The surface of cofilin 1 covered by this 64-residue minibinder centred on a helical stretch with exposed hydrophobic side chains, bordered by strand and loop residues and the target's N-terminus. The structures were computed, and every effect on binding was judged from a predicted interface rather than measured.

Target sequence: MASGVAVSDGVIQVFNDMKVRKASTPEEVKKRKKAVLFCLSEDKRNIILEEGKEILVGDVGETVDDPYLHFVKMLPESDCRYALYDATYETKESKKEDLVFVFWAPDCAPLKSKMIYASSKDAIKKKLTGIKHELQATCYEEVKDRCTLAQKLGGNAVVSLEGKPL

Starting binder: SDSPRTRREKALFKRALKKAFGPRMTDEAAEFVLERLIENGVFDEYVEHAQGDVDRLVAYIESV

Folding the sequences together gives this model.
Amino acid sequence: MASGVAVSDGVIQVFNDMKVRKASTPEEVKKRKKAVLFCLSEDKRNIILEEGKEILVGDVGETVDDPYLHFVKMLPESDCRYALYDATYETKESKKEDLVFVFWAPDCAPLKSKMIYASSKDAIKKKLTGIKHELQATCYEEVKDRCTLAQKLGGNAVVSLEGKPL
Amino acid sequence: SDSPRTRREKALFKRALKKAFGPRMTDEAAEFVLERLIENGVFDEYVEHAQGDVDRLVAYIESV
Repeated sequence: MASGVAVSDGVIQVFNDMKVRKASTPEEVKKRKKAVLFCLSEDKRNIILEEGKEILVGDVGETVDDPYLHFVKMLPESDCRYALYDATYETKESKKEDLVFVFWAPDCAPLKSKMIYASSKDAIKKKLTGIKHELQATCYEEVKDRCTLAQKLGGNAVVSLEGKPL
Repeated sequence: SDSPRTRREKALFKRALKKAFGPRMTDEAAEFVLERLIENGVFDEYVEHAQGDVDRLVAYIESV
């Protein structure tokens, strides 16, 4: 049994880049990741960054109209994923931006995949030091509902998500 | 709404998950997986393969 699924350096690097937000020029901000997916490697020994599955900050308002809906569409129907989504939201008091760790475990995913991802979740979260919010979802209807994510971000205090009122 | 037999079968399955995946398979994670097996309609299949033996169930989990 593979009890030691490792987290690739690429995942940790992407997380730290998204968390720190150190790039500040307008061009650097446009290249910042808004959303990424992580998946198991083919040999099932590593959690790796999924190539080609991202949203950049610069895409929003250009090629991506609704970044949360676009992110939801990136989630595969028949397999599990982890993800990071950098949510922009408002409360009555302020506008906020926080990283959300997502565990996507759709009903059509193989049971072995669900077992591996479920057993690896806490280990990957430990590597994502300082992550404050988690969303766990098993169907598109649940994750498409913006209120689902808003509840994780700040409950009833959240009044808008990605510029759209709740 | 679980019978005593169903509770024993669920407990057996959670033990097998913890044995197969080690300490990373927390109680919360094991409960999540169990709920997915039941929702997928395959829980009885796993229980049938086990025949009350946690090691048989571990072997089946590893084989799928």

In the starting model, binder Leu17, Phe21, Val33 and Ile61 surrounded target Met115. Binder Phe32 lay against target Phe103, Arg36 formed a salt bridge with target Asp107, and Arg24 reached the target's N-terminal segment. Each variant was compared with the parent sequence, meaning the best design up to that point.

The binder bearing glutamate 39 to lysine was predicted to engage the target much more tightly than the starting sequence. On helix 2, the glutamate had made no steady contact, while the lysine grazed target Asp107. Removing a negative charge near that aspartate probably relieved repulsion. The mutation was carried forward.

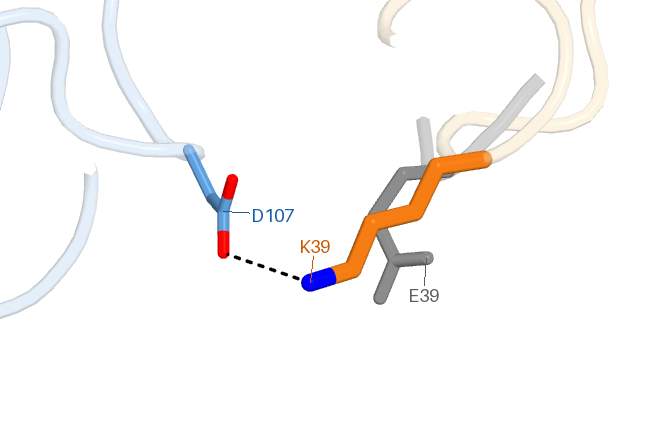
Glutamate 39 to lysine beside target Asp107, with the old side chain gray, the new one orange and target residues blue. In every panel, a dashed line is a polar contact in that particular model; the description keeps to bonds found in a majority of the models.

The tyrosine 46 to leucine variant's predicted engagement faded sharply. The helix 3 tyrosine had rested against target Leu111, whereas leucine found no lasting partner, presumably because it lacked the ring's reach. A new contact between binder Tyr60 and target Leu111 did not compensate, and Tyr46 stayed.

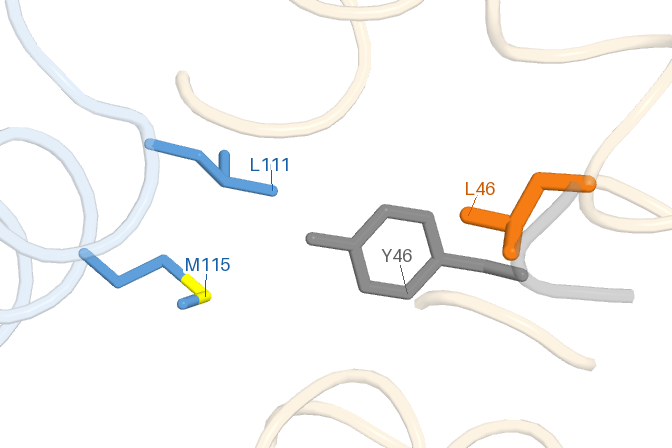
Tyrosine 46 to leucine, with target Leu111 and Met115.

With glutamate 62 to leucine installed, the design was modelled as an equivalent binder. Both residues made a backbone hydrogen bond from helix 4 to target Lys112, which may explain why the side chain mattered little. The parent sequence was retained.

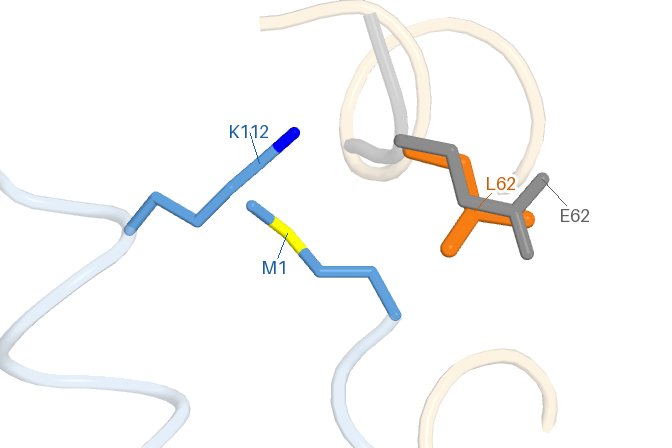
Glutamate 62 to leucine, with target Met1 and Lys112.

The binder combining phenylalanine 32 to isoleucine with valine 64 to alanine was predicted to bind far less tightly and was dropped. On helix 2, Phe32 had contacted target Phe103, Ala105, Gln136 and Thr138, while the terminal Val64 made a backbone hydrogen bond to target Lys112. The variant could not be placed reliably, and this pairing did not separate the two effects.

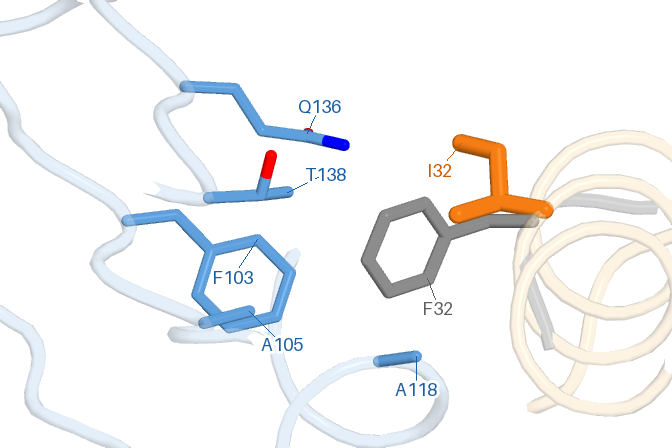
Phenylalanine 32 to isoleucine, overlaid on the parent pose near target Phe103 and Gln136.

For phenylalanine 32 to asparagine alone, computed engagement fell steeply. The ring's contacts gave way to an uncertain binding position. A small polar amide probably could not cover the patch around target Phe103 and Ala105, and phenylalanine was kept.

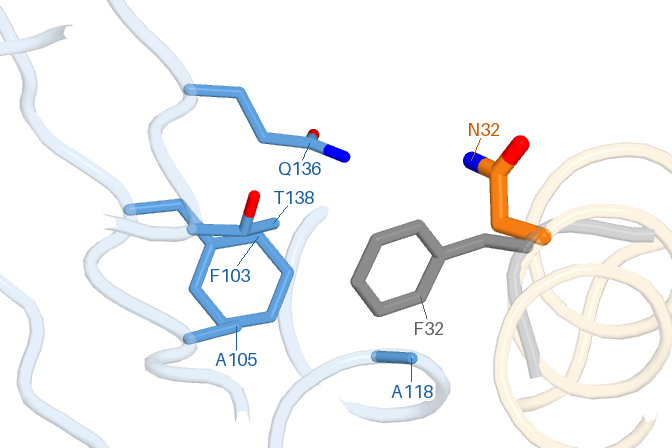
Phenylalanine 32 to asparagine, overlaid on the parent pose near target Phe103 and Ala105.

With arginine 24 to leucine, the design was expected to be a markedly inferior binder. This loop arginine had lain against target Gly4 and Ala123 and hydrogen-bonded to the backbone of target Val5. Leucine only brushed the area, consistent with a shorter side chain that cannot donate a hydrogen bond. Arg24 remained.

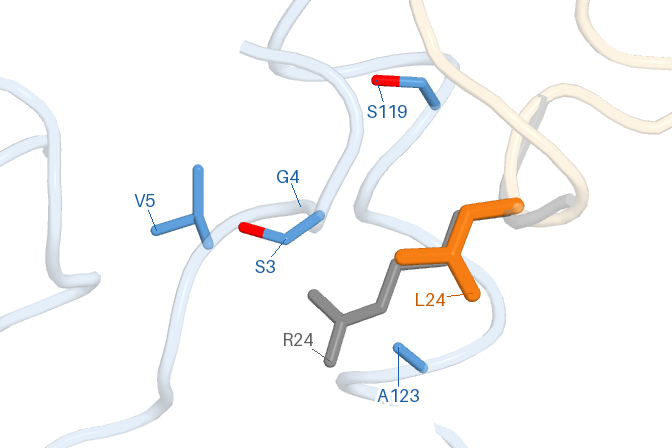
Arginine 24 to leucine, with target Gly4, Val5 and Ala123.

The binder bearing phenylalanine 32 to glutamine and arginine 36 to methionine was predicted to engage much less tightly and was set aside. No dependable pose emerged. The mutations removed both the aromatic ring and the helix 2 charge that had paired with target Asp107, so either could have contributed.

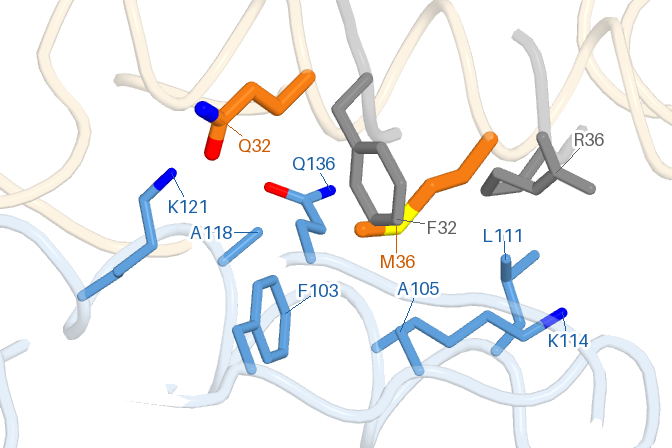
Phenylalanine 32 to glutamine and arginine 36 to methionine, with target Phe103, Lys114 and Gln136.

Pairing asparagine 40 to methionine with valine 64 to glutamine strengthened predicted engagement. On helix 2, Asn40 had lightly touched target Asp107 and Lys114, and methionine extended that light contact to Ala109 and Leu111. Binder Gln64 only skimmed target Lys112, without the earlier backbone hydrogen bond. Extra nonpolar coverage was a plausible cause, although neither mutation was tested alone. Both entered the parent sequence.

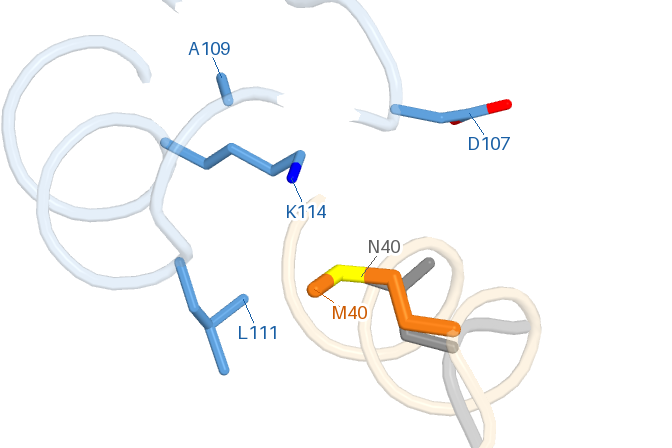
Asparagine 40 to methionine, with target Asp107, Ala109, Leu111 and Lys114.

With phenylalanine 32 to glutamine installed by itself, the design was modelled as a far poorer binder and was discarded. The parent ring had touched target Phe103, Ala105, Ala118, Gln136 and Thr138, but the variant had no reliable placement. A polar replacement here was therefore damaging even with binder Arg36 intact.

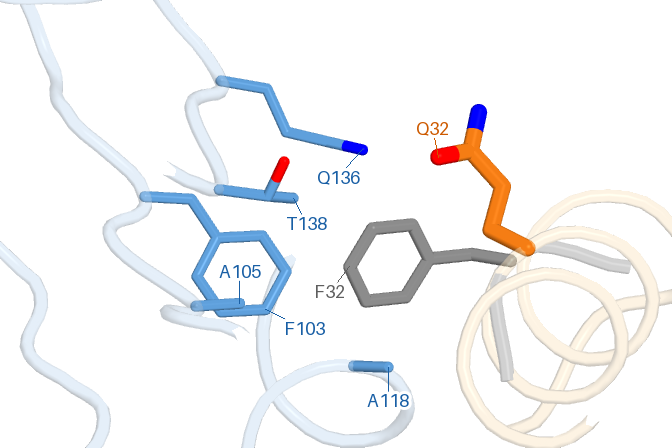
Phenylalanine 32 to glutamine, overlaid on the parent pose near target Phe103 and Ala118.

The binder carrying phenylalanine 21 to aspartate and phenylalanine 32 to tyrosine was predicted to hold the target much more loosely. Its pose was uncertain. On helix 1, Phe21 had covered target Met115, Ile116 and Ser119, where burying a carboxylate would probably be costly. The added hydroxyl at position 32 might also have fitted poorly near target Phe103. Neither mutation was kept.

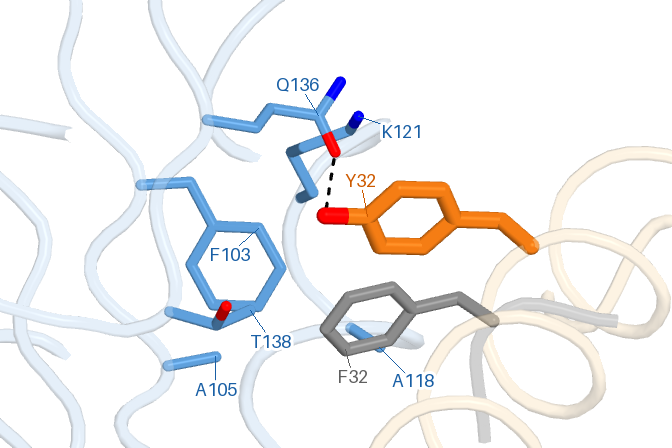
Phenylalanine 32 to tyrosine, with target Phe103, Lys121 and Gln136.

The glutamine 64 to aspartate variant's computed engagement remained steady. Both residues only grazed target Lys112, so an opposite charge at this possibly mobile chain end seemed to offer little. Gln64 stayed.

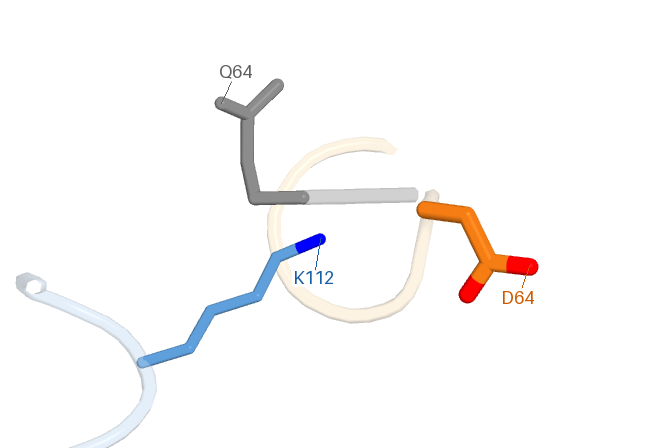
Glutamine 64 to aspartate, with target Lys112.

With leucine 37 to alanine, the design was predicted to be a far superior binder and became the parent sequence. Alanine preserved the helix 2 contact with target Leu111. Binder Arg24, Met25 and Val33 gained contacts with target Ser119, Met115 and Leu111, respectively. Meanwhile, binder Lys39 lost a salt bridge it had made to target Asp107 in the parent model, and binder Glu62 lost its backbone hydrogen bond. The smaller side chain may have let neighbouring residues settle closer to the target helix.

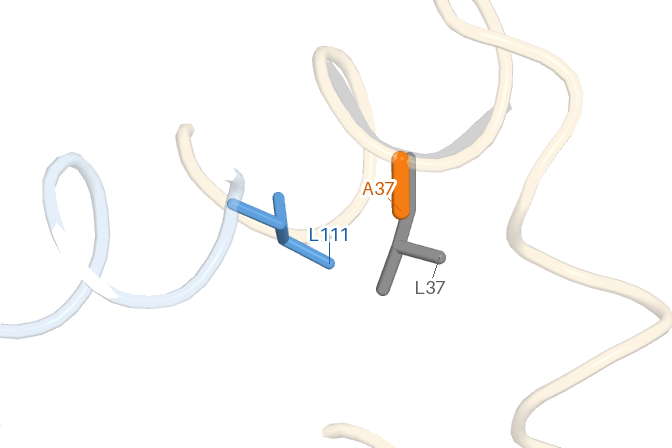
Leucine 37 to alanine, with target Leu111.

The binder bearing methionine 25 to lysine was expected to engage far less tightly. The loop methionine had rested on target Met115 and Ser119, whereas lysine held no steady contact. The pose shifted, and binder Phe21 lost target Ile116 and Ser119. A charge was probably unwelcome at this hydrophobic edge, and Met25 was retained.

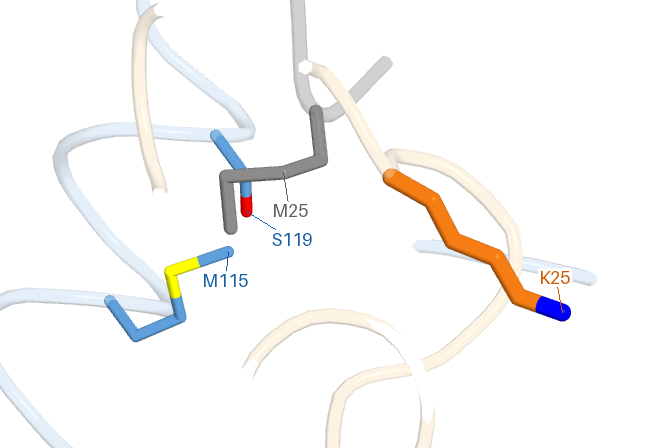
Methionine 25 to lysine, with target Met115 and Ser119.

The lysine 39 to asparagine variant's predicted engagement was about unchanged. The faint contact with target Asp107 disappeared, suggesting that the earlier gain at this position owed more to removing glutamate than to adding a positive charge. Lys39 was left in place.

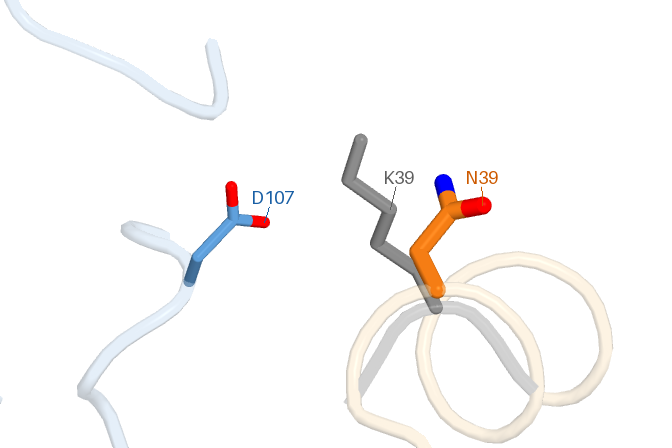
Lysine 39 to asparagine, with target Asp107.

With arginine 24 to tyrosine and phenylalanine 32 to leucine installed, the design was modelled as a much weaker binder. Tyr24 lay against target Asp122 and Ala123 but lacked arginine's hydrogen bond to target Val5. Leu32 kept only a glancing contact with target Gln136 from the ring's broad footprint. Both losses plausibly mattered, and the variant was dropped.

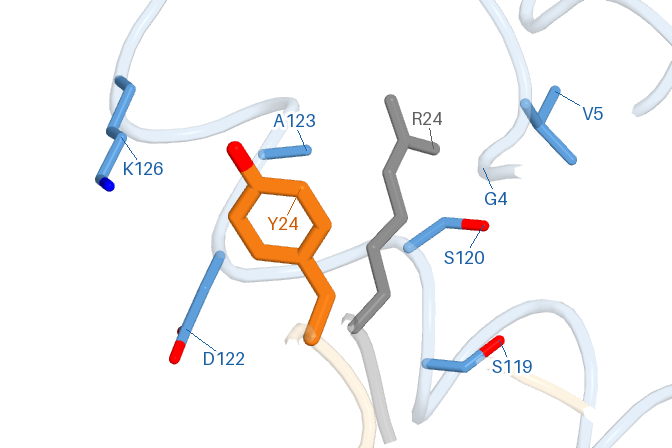
Arginine 24 to tyrosine, with target Val5, Asp122 and Ala123.

The binder combining threonine 26 to phenylalanine with alanine 37 to lysine was predicted to bind much less tightly and was not kept. Loop residue Thr26 had just reached target Asp122, and Ala37 had sat against target Leu111. A long, charged side chain may have suited the latter spot poorly, but without a trustworthy pose the cause remained unresolved.

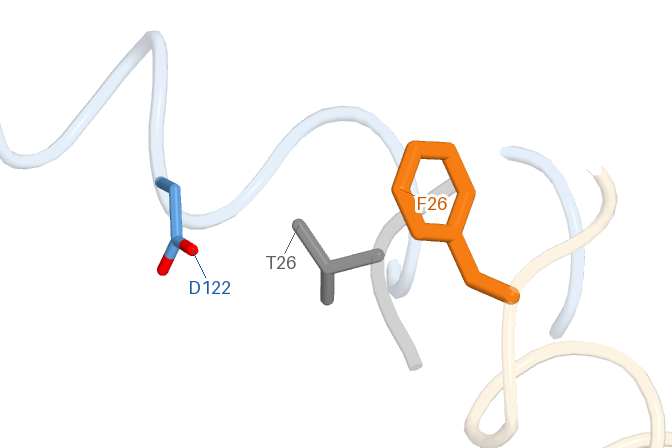
Threonine 26 to phenylalanine, overlaid on the parent pose near target Asp122.

The phenylalanine 21 to tyrosine variant's computed engagement held level. Tyrosine maintained contact with target Met115, Ile116 and Ser119, though not Lys112, suggesting that the shared ring did most of the work. Phe21 stayed.

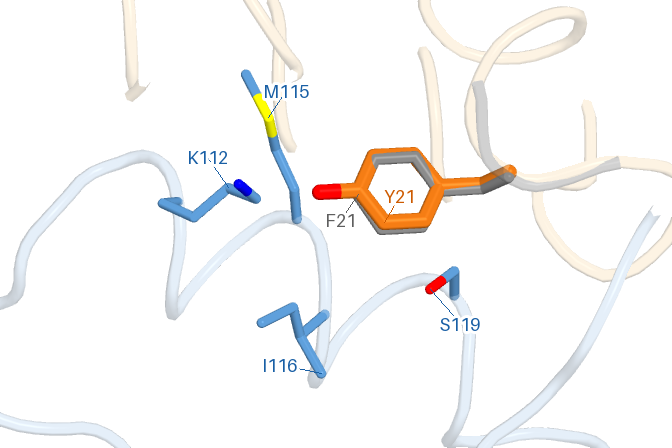
Phenylalanine 21 to tyrosine, with target Lys112, Met115, Ile116 and Ser119.

The best design overall carried leucine 37 to alanine, glutamate 39 to lysine, asparagine 40 to methionine and valine 64 to glutamine. Its interface was confidently modelled, and its predicted binding was far better than that of the starting sequence.

Final binder: SDSPRTRREKALFKRALKKAFGPRMTDEAAEFVLERAIKMGVFDEYVEHAQGDVDRLVAYIESQ

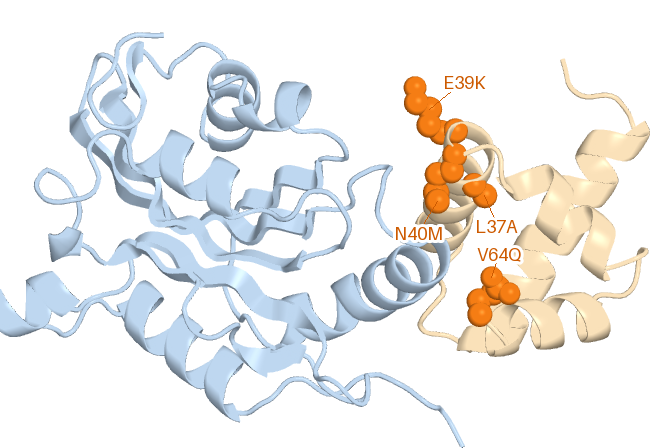
The final complex, with the target pale blue, the binder pale orange and side chains differing from the start as orange spheres.

The predictions favored a binder with phenylalanine at position 32 against the target's Phe103 patch, since every variant replacing it fared much worse. Along the target helix bearing Leu111 and Met115, they favored an aromatic ring at binder position 21, methionine at 25, tyrosine at 46 and a small alanine at 37. At the edges, they preferred arginine at 24 to reach the target's Val5 backbone, and lysine or neutral asparagine at 39. Binder Arg36 and Met40 also contacted the target, though their individual contributions were never isolated, while positions 62 and 64 tolerated the changes tried singly. The features to avoid were an acidic side chain near target Asp107, polar or charged replacements in the hydrophobic contacts, and shorter side chains at binder positions 24, 32 and 46.